# Mutating a minibinder against a Methanobrevibacter single-stranded DNA-binding protein

The site on the single-stranded DNA-binding protein from Methanobrevibacter sp. posed a problem of mixed chemistry. Its strands and loops placed aromatic and aliphatic side chains beside charges of both signs, so a binder had to cover nonpolar surface while leaving polar groups with partners.

Target sequence: MGNINNIVLEGNLTAAAILSRWTDGTPYCRFTIANNESYKNQDGQWQDITSFIDCQVKGAYAEAMAKHLLKGRHVTVTGRIKQNRWTDDQQQKHSAIYIKVNEISLAPGSFTPKTETPDAGPVTGPEPTENFDDLDAGIPF

Starting binder, a 67-residue helical minibinder: QMSPREWMLPSVAMRAAYYVDRGRYDEARRLLRDAGLASPAGYAEFRRFLERVFEPEDVAKMLRAYQ

Computed backbone of the complex, before any changes:
């Protein structure tokens, strides 16, 4: 029996996603989202906090999406929180938390492949639109 | 499930990219040190990884963190 594990996160890619393959040929894609939050401090000044969230997507979906996951692209991902743990050559233990991505929603206007982007503007809303489900931005995991 | 190197190098590179794009080389340098990539062997490994997967302009910016 498993516990609930679901996350929705929005942000911008820090670099183009890296498409790789496991030894069995299964594709996987990795990218990092910069998630920005603004808050007003006690002095009334707006402050920004940036969090870096590692993401991994696997399979044919990863291969299909990799060409759209360009540096700076604004995305919303859904998935689950996962943890990698390992011990390095110096016997120190490490852990990392990442999102195992189920679905990626791309910002409109610049994410279609080059061979298929003659009308990228009309396909989705303009790039100022943050995501389709802005009305649902408050949904829980 | 993923080996330490298969996870660490892309993660570090993508964070470093964020910092170097904004001229924040001290943060990038600290990131590389904390990841164990500040040694000559670490530099060689990181450079080889970057050259495989990043454009030359981005590689050059990230390697400036070693300067």
């Amino acid at each position: 029996m498993g516990n609930i594990n679901n996350i929705v996160l929005e942000g911008n890619l820090t670099a183009a996603a890296i498409l790789s393959r496991w030894t069995d040929g299964t594709p996987y894609c990795r990218f990092t989202i910069a998630n920005n939050e603004s808050y007003k401090n006690q002095d009334g000044q707006w402050q920004d906090i940036t969090s870096f969230i590692d993401c991994q997507v696997k399979g044919a979906y990863a291969e299909a999406m990799a060409k759209h996951l360009l540096k700076g692209r604004h995305v919303t991902v859904t998935g689950r929180i996962k943890q990698n743990r390992w011990t390095d050559d110096q016997q120190q233990k490490h852990s990392a938390i990442y999102i195992k991505v189920n679905e990626i929603s791309l910002a409109p206007g610049s994410f279609t492949p080059k061979t298929e982007t003659p009308d990228a503007g009309p396909v989705t809303g303009p790039e100022p639109t943050e995501n389709f489900d802005d009305l649902d931005a408050g949904i829980p995991f | 499930q993923m080996s330490p190197r298969e996870w660490m190098l892309p993660s570090v590179a993508m964070r470093a990219a964020y910092y170097v794009d904004r001229g924040r080389y001290d943060e990038a340098r600290r990131l590389l040190r904390d990841a164990g990539l500040a040694s000559p062997a670490g530099y060689a490994e990181f450079r080889r990884f970057l050259e495989r997967v990043f454009e030359p302009e981005d590689v050059a910016k990230m390697l400036r963190a070693y300067q």

All structures and binding outcomes were computational predictions, not measurements. Each round mutated the best binder so far, termed the reference, and was compared with it.

## Round 1: leucine in place of Tyr19

Tyr19, in the binder's first helix, rested against target Phe52. With leucine there, predicted binding was far weaker. No reliable binding mode emerged, so the starting interface may have depended on this aromatic contact.

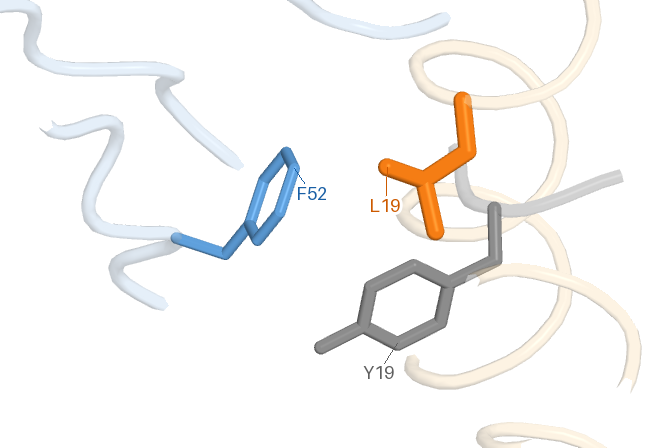
Leucine (orange) in place of binder Tyr19 (gray), with target Phe52 (blue). Dashes in these pictures mark polar contacts in a single prediction; a bond that most other predictions lack is treated as absent in the text.

## Round 2: glutamine in place of Met8

Binder Met8, in the same helix, had no consistent target partner. Glutamine made predicted binding much weaker. The variant could not be placed reliably, and the starting contacts offered no explanation.

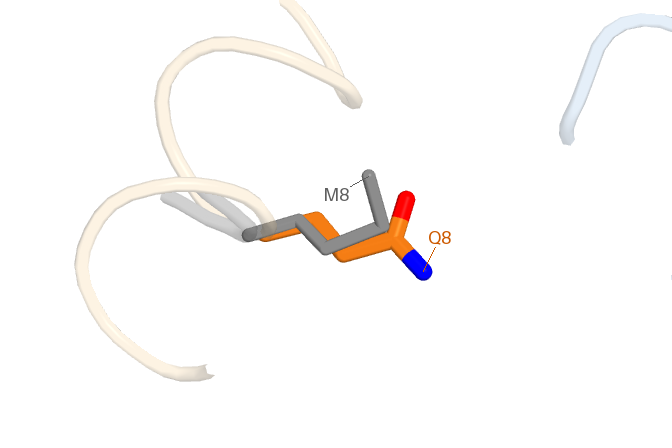
Glutamine in place of binder Met8, with no target residue near enough to draw.

## Round 3: serine in place of Gln1, arginine in place of Phe49

Binder Gln1 grazed target Trp22, and Phe49, in the binder's third helix, grazed target Ile18. Predicted binding weakened sharply, and the binding mode became uncertain. Exchanging an aromatic ring for a charge may have disturbed the binder's own packing, although neither mutation was tested alone.

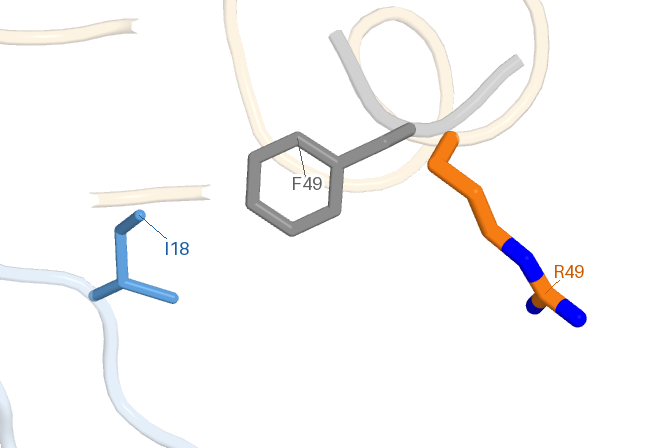
Arginine in place of binder Phe49, overlaid on the earlier pose, with target Ile18.

## Round 4: leucines in place of Ala16 and Ala17

Binder Ala16 had no lasting target contact, while Ala17 lightly brushed target Thr14 and Ala15. The pair strengthened predicted binding and became the reference.

The binder repositioned, with its Leu17 against target Ala15 and Lys71 and its Met14 also reaching Ala15. Leucine plausibly suited the alanine methyl group and the hydrocarbon stretch of lysine. Binder Leu16 found no regular partner, but an indirect contribution remained possible.

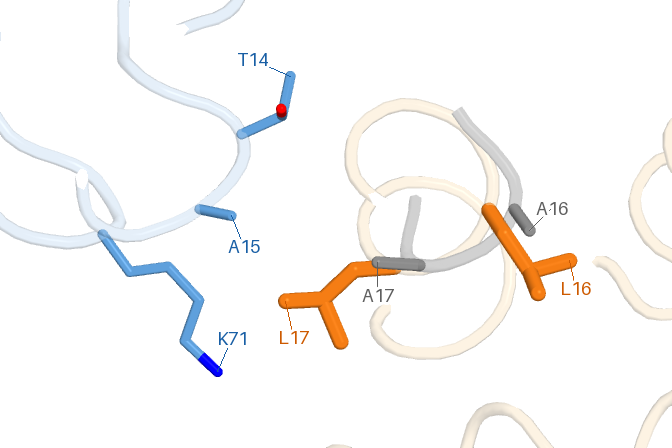
Leucines in place of binder Ala16 and Ala17, with target Thr14, Ala15 and Lys71.

## Round 5: threonine in place of Pro10, leucine in place of Tyr19

Binder Pro10 made marginal contact with target Ile18 and Arg30, and binder Tyr19 lay against target Phe52. Predicted binding was stronger, and both mutations were carried forward.

In an adjusted pose, Thr10 leaned on target Arg30 and Leu19 retained the Phe52 contact. Binder Gln1, Met2 and Tyr18 gained hydrogen bonds to target Thr23, Tyr28 and Asn36, respectively. Removing proline may have relaxed the helix. The cost of Leu19 in round 1 evidently depended on the surrounding sequence.

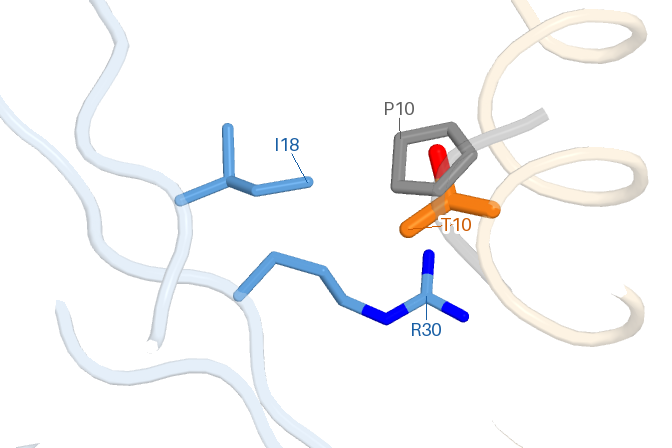
Threonine in place of binder Pro10, with target Ile18 and Arg30.

## Round 6: glutamate in place of Thr10

Binder Thr10 sat against target Arg30. Glutamate gave far weaker predicted binding, even though it formed a salt bridge with Arg30 and touched target Ile18. Binder Met2, Trp7 and Met14 each lost a contact, suggesting that accommodating the longer, charged side chain cost more than the ion pair returned.

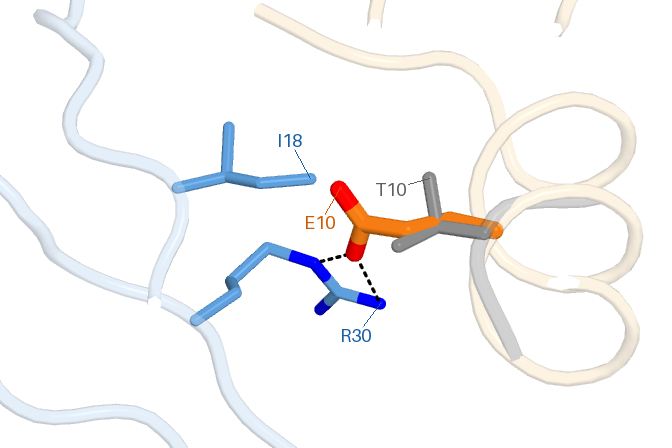
Glutamate in place of binder Thr10, with target Ile18 and Arg30.

## Round 7: phenylalanine in place of Trp7, tyrosine in place of Phe54

Binder Trp7 lay across target Arg30, Asp54 and Tyr98, while binder Phe54 met target Ile18. Predicted binding was much weaker, with no dependable pose. The smaller ring at position 7, a hydroxyl beside nonpolar Ile18, or both could have been responsible.

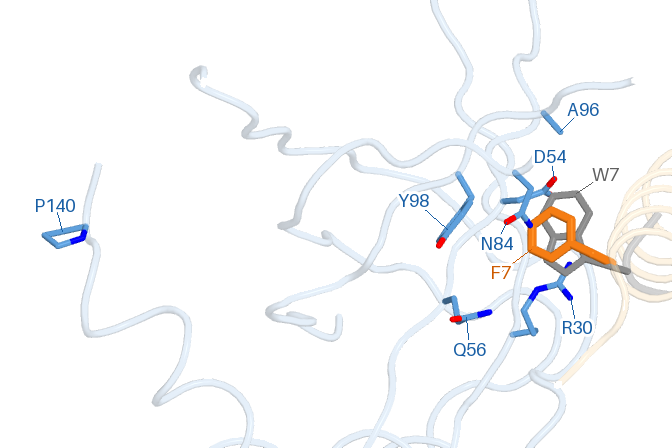
Phenylalanine in place of binder Trp7, with target residues including Arg30, Asp54 and Tyr98.

## Round 8: glutamine in place of Met8

Binder Met8 still lacked a regular target partner. This time glutamine strengthened predicted binding, and the variant became the reference.

Gln8 lay against target Trp86 and hydrogen-bonded to target His94, a bond well suited to its amide. The contrast with round 2 suggested that the intervening mutations had brought these partners within reach.

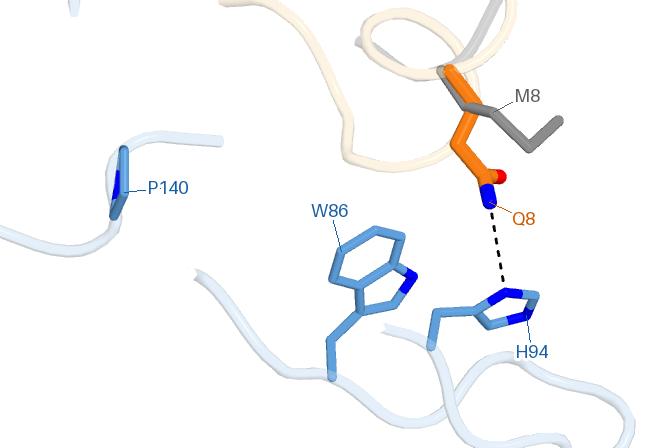
Glutamine in place of binder Met8, with target Trp86, His94 and Pro140.

## Round 9: glutamine in place of Leu17, threonine in place of Tyr18

Binder Leu17 contacted target Ala15 and Lys71. Its neighbour Tyr18 covered target Thr14, Ala34, Thr50 and Phe52 and hydrogen-bonded to Asn36. The mutations greatly weakened predicted binding and left the pose unresolved, probably because together they removed substantial nonpolar surface.

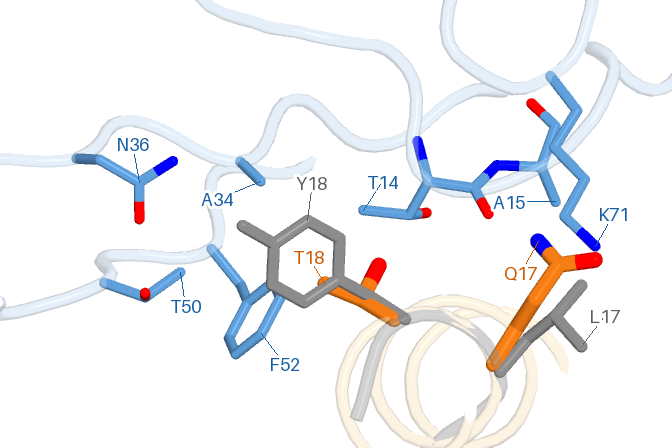
Glutamine and threonine in place of binder Leu17 and Tyr18, overlaid on the earlier pose, with target residues including Ala15, Phe52 and Lys71.

## Round 10: glutamate in place of Pro4, tryptophan in place of Phe54

Binder Pro4 touched target Trp86 and Phe141, and binder Phe54 touched target Ile18. Far weaker predicted binding followed. Glu4 kept only Trp86, and binder Trp7 also lost Phe141. Trp54 gained target Ala15 as binder Met14 lost it. Either charge beside the aromatic patch or crowding by the larger ring may have contributed.

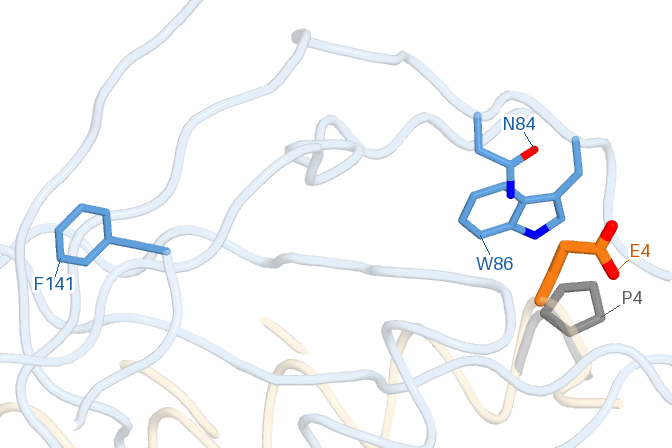
Glutamate in place of binder Pro4, with target Asn84, Trp86 and Phe141.

## Round 11: methionine in place of Gln8, glutamate in place of Asp21

Binder Gln8 engaged target Trp86 and His94, while binder Asp21 formed a salt bridge with target Lys71. Predicted binding was essentially unchanged, and the reference was retained. Met8 gave up the glutamine's contacts, whereas Glu21 kept the bridge and added packing against Lys71 as binder Leu17 lost it. Opposing effects may have cancelled.

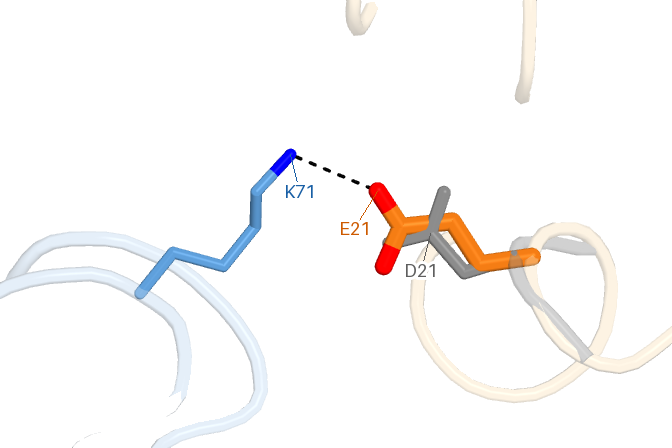
Glutamate in place of binder Asp21, with target Lys71.

## Round 12: proline in place of Ser11

Binder Ser11 hydrogen-bonded to target Asp54. With proline, predicted binding weakened greatly. Pro11 touched Asp54 without bonding to it, and binder Gln1 lost its hold on target Arg21, Trp22 and Thr23. The missing hydroxyl and strain in the helix were plausible causes.

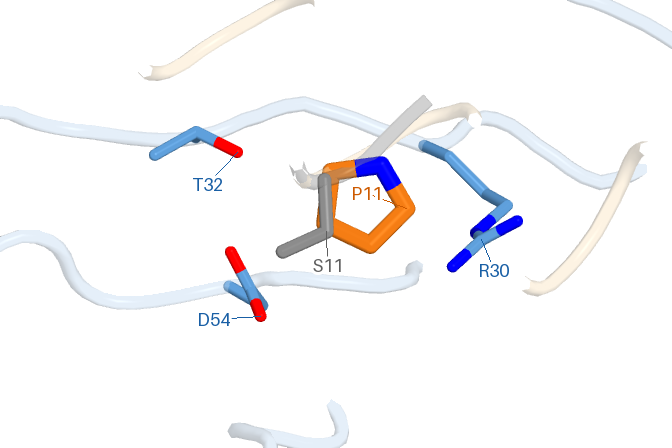
Proline in place of binder Ser11, with target Arg30, Thr32 and Asp54.

## Round 13: glutamine in place of Met14, phenylalanine in place of Leu17

Binder Met14 nestled among target Ala15, Ile18, Phe31 and Thr32, and binder Leu17 met target Ala15 and Lys71. Predicted binding was far weaker. Gln14 gained hydrogen bonds to Thr32 but lost Ile18, and neither new residue reached Ala15. The added polar bonds apparently did not repay the lost nonpolar contact.

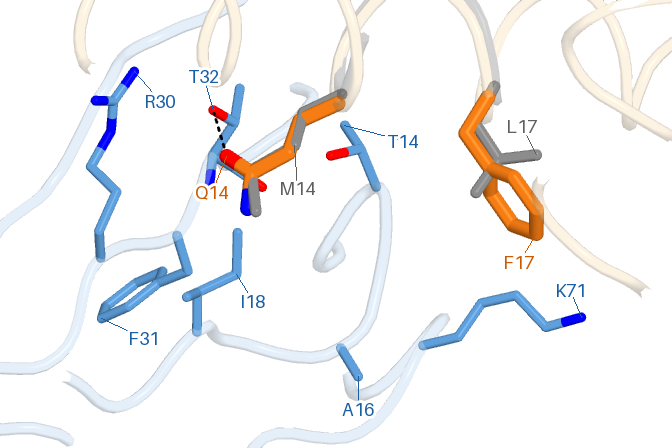
Glutamine and phenylalanine in place of binder Met14 and Leu17, with target residues including Ile18, Thr32 and Lys71.

## Round 14: glutamine in place of Ser11, lysine in place of Arg52

Binder Ser11 bonded to target Asp54, whereas binder Arg52 had no persistent target contact. The result was much weaker predicted binding. Gln11 preserved the hydrogen bond, yet binder Gln1 lost its contacts as in round 12. Small size may therefore have mattered at position 11, although an effect of Lys52 could not be excluded.

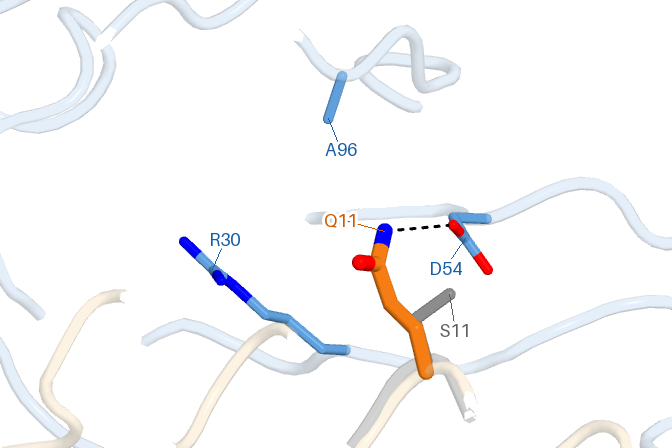
Glutamine in place of binder Ser11, with target Arg30, Asp54 and Ala96.

## Round 15: tyrosine in place of Met2, asparagine in place of Phe54

The backbone of binder Met2 hydrogen-bonded to target Tyr28, and binder Phe54 covered target Ile18. Predicted binding became far weaker, and no trustworthy complex was obtained. Asparagine was probably a poor partner for isoleucine, but the tyrosine's share was unknown.

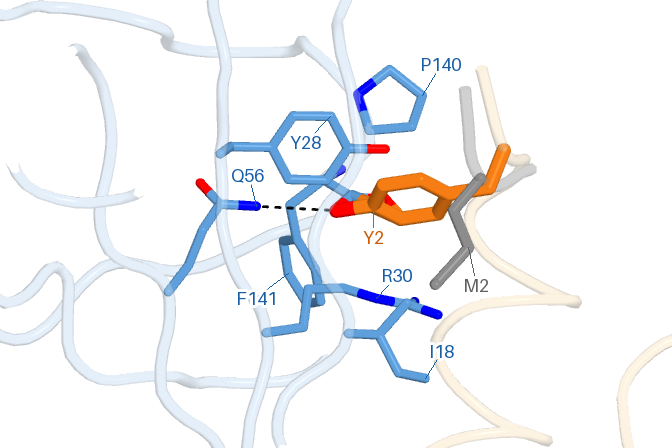
Tyrosine in place of binder Met2, with target residues including Tyr28, Arg30 and Phe141.

## Round 16: phenylalanine in place of Gln1, alanine in place of Leu17

Binder Gln1 touched target Trp22 and bonded to the backbone of Arg21 and Thr23, while binder Leu17 met target Ala15 and Lys71. Predicted binding was weaker. Phe1 stayed against Trp22 and Thr23, with a backbone bond to target Ser20. Ala17 only skimmed target Thr14, and binder Asp58 lost its salt bridge to Lys71, consistent with leucine helping to seat this region.

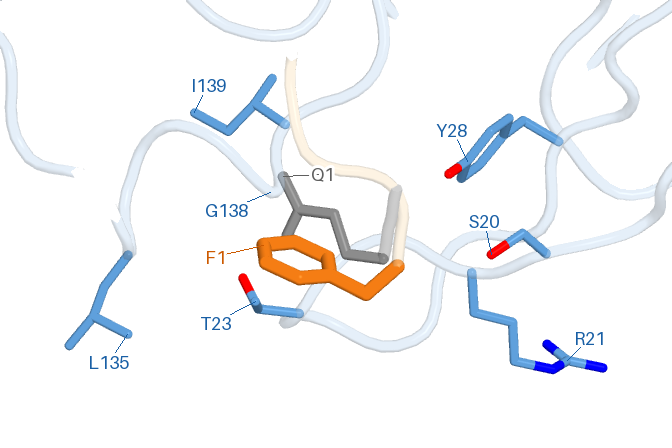
Phenylalanine in place of binder Gln1, with target residues including Ser20, Arg21 and Thr23.

## Round 17: tyrosine in place of Pro4, phenylalanine in place of Tyr18

Binder Pro4 adjoined target Trp86 and Phe141, and binder Tyr18 combined ring packing with a hydrogen bond to target Asn36. This pair weakened predicted binding. Phe18 kept the packing without the bond, while Tyr4 exchanged Phe141 for target His94. The binder also moved, rearranging its N-terminal hydrogen bonds, so the lost hydroxyl was only one possible cause.

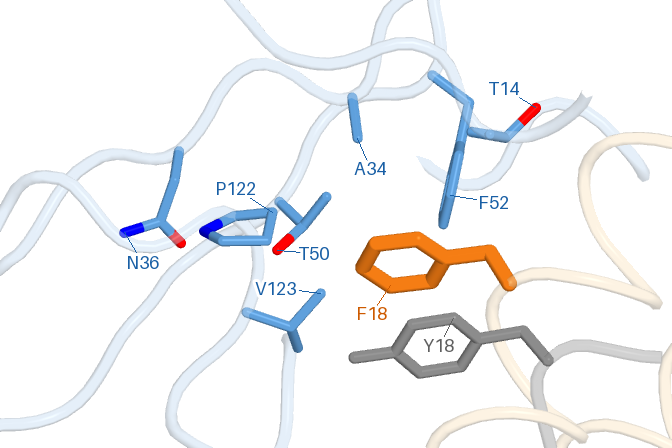
Phenylalanine in place of binder Tyr18, with target residues including Asn36, Thr50 and Phe52.

## Round 18: leucine in place of Met14, lysine in place of Arg15

Binder Met14 contacted target Ala15, Ile18, Phe31 and Thr32. Binder Arg15, though near positively charged target Arg30, formed a salt bridge with target Asp54 and bonded to the backbone of Phe52. Predicted binding was much weaker.

In the altered pose, Leu14 lost Ala15 and Ile18, and Lys15 kept only packing against Phe52. These seemingly conservative mutations probably sacrificed methionine's reach and arginine's ability to engage several polar partners.

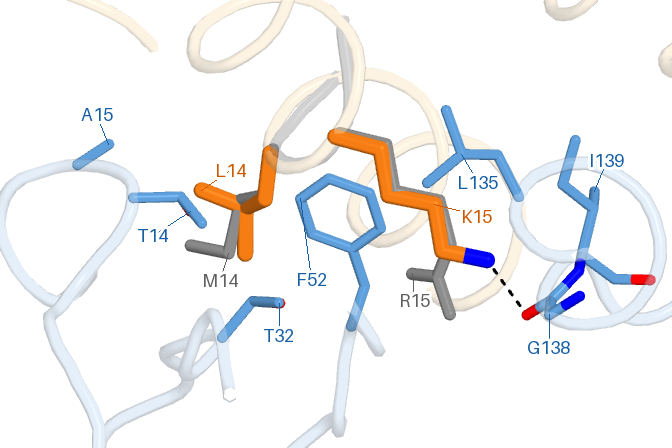
Leucine and lysine in place of binder Met14 and Arg15, the old binder overlaid on the new pose, with target residues including Ala15, Thr32 and Phe52.

## The resulting design and what the predictions favored

The round 8 variant was the best overall, with a confidently modelled interface and far stronger predicted binding than the start. It carried Gln8, Thr10, Leu16, Leu17 and Leu19.

Final sequence: QMSPREWQLTSVAMRLLYLVDRGRYDEARRLLRDAGLASPAGYAEFRRFLERVFEPEDVAKMLRAYQ

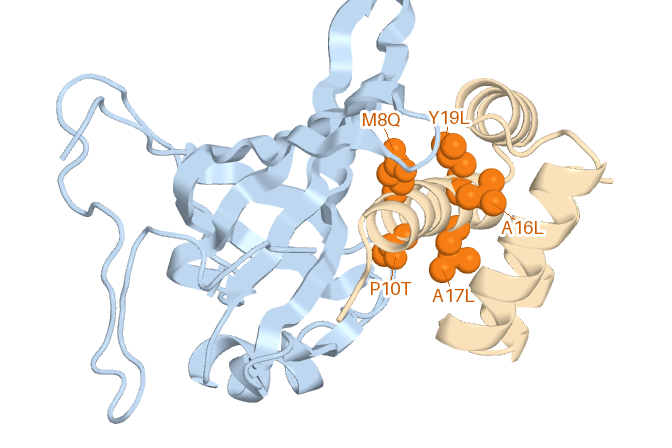
The final complex, with the target pale blue, the binder pale orange and side chains differing from the start as orange spheres.

The predictions favored an interface carried by the binder's first helix. Its nonpolar contacts came from Pro4 beside target Trp86 and Phe141, a large Trp7 ring over target Arg30 and Tyr98, flexible Met14 reaching target Ala15 and Ile18, aliphatic Leu17 beside target Ala15 and Lys71, and Tyr18 against target Phe52. Binder Phe54 added cover for Ile18 from a loop. These preferences were inferred from paired mutations.

The favored polar groups were a small Ser11 and Arg15 facing target Asp54, the Tyr18 hydroxyl facing target Asn36, neutral Thr10 beside target Arg30, and either acid at position 21 facing target Lys71. Binder Gln8 helped, and Leu19 was tolerated, only alongside other mutations.

The predictions disfavored glutamate at binder position 10 and proline at 11. Less certainly, they disfavored extra bulk at 11, lysine at 15, and polar replacements at 4, 14, 17 and 54. A new salt bridge or hydrogen bond was no guarantee of stronger predicted binding when surrounding packing was lost.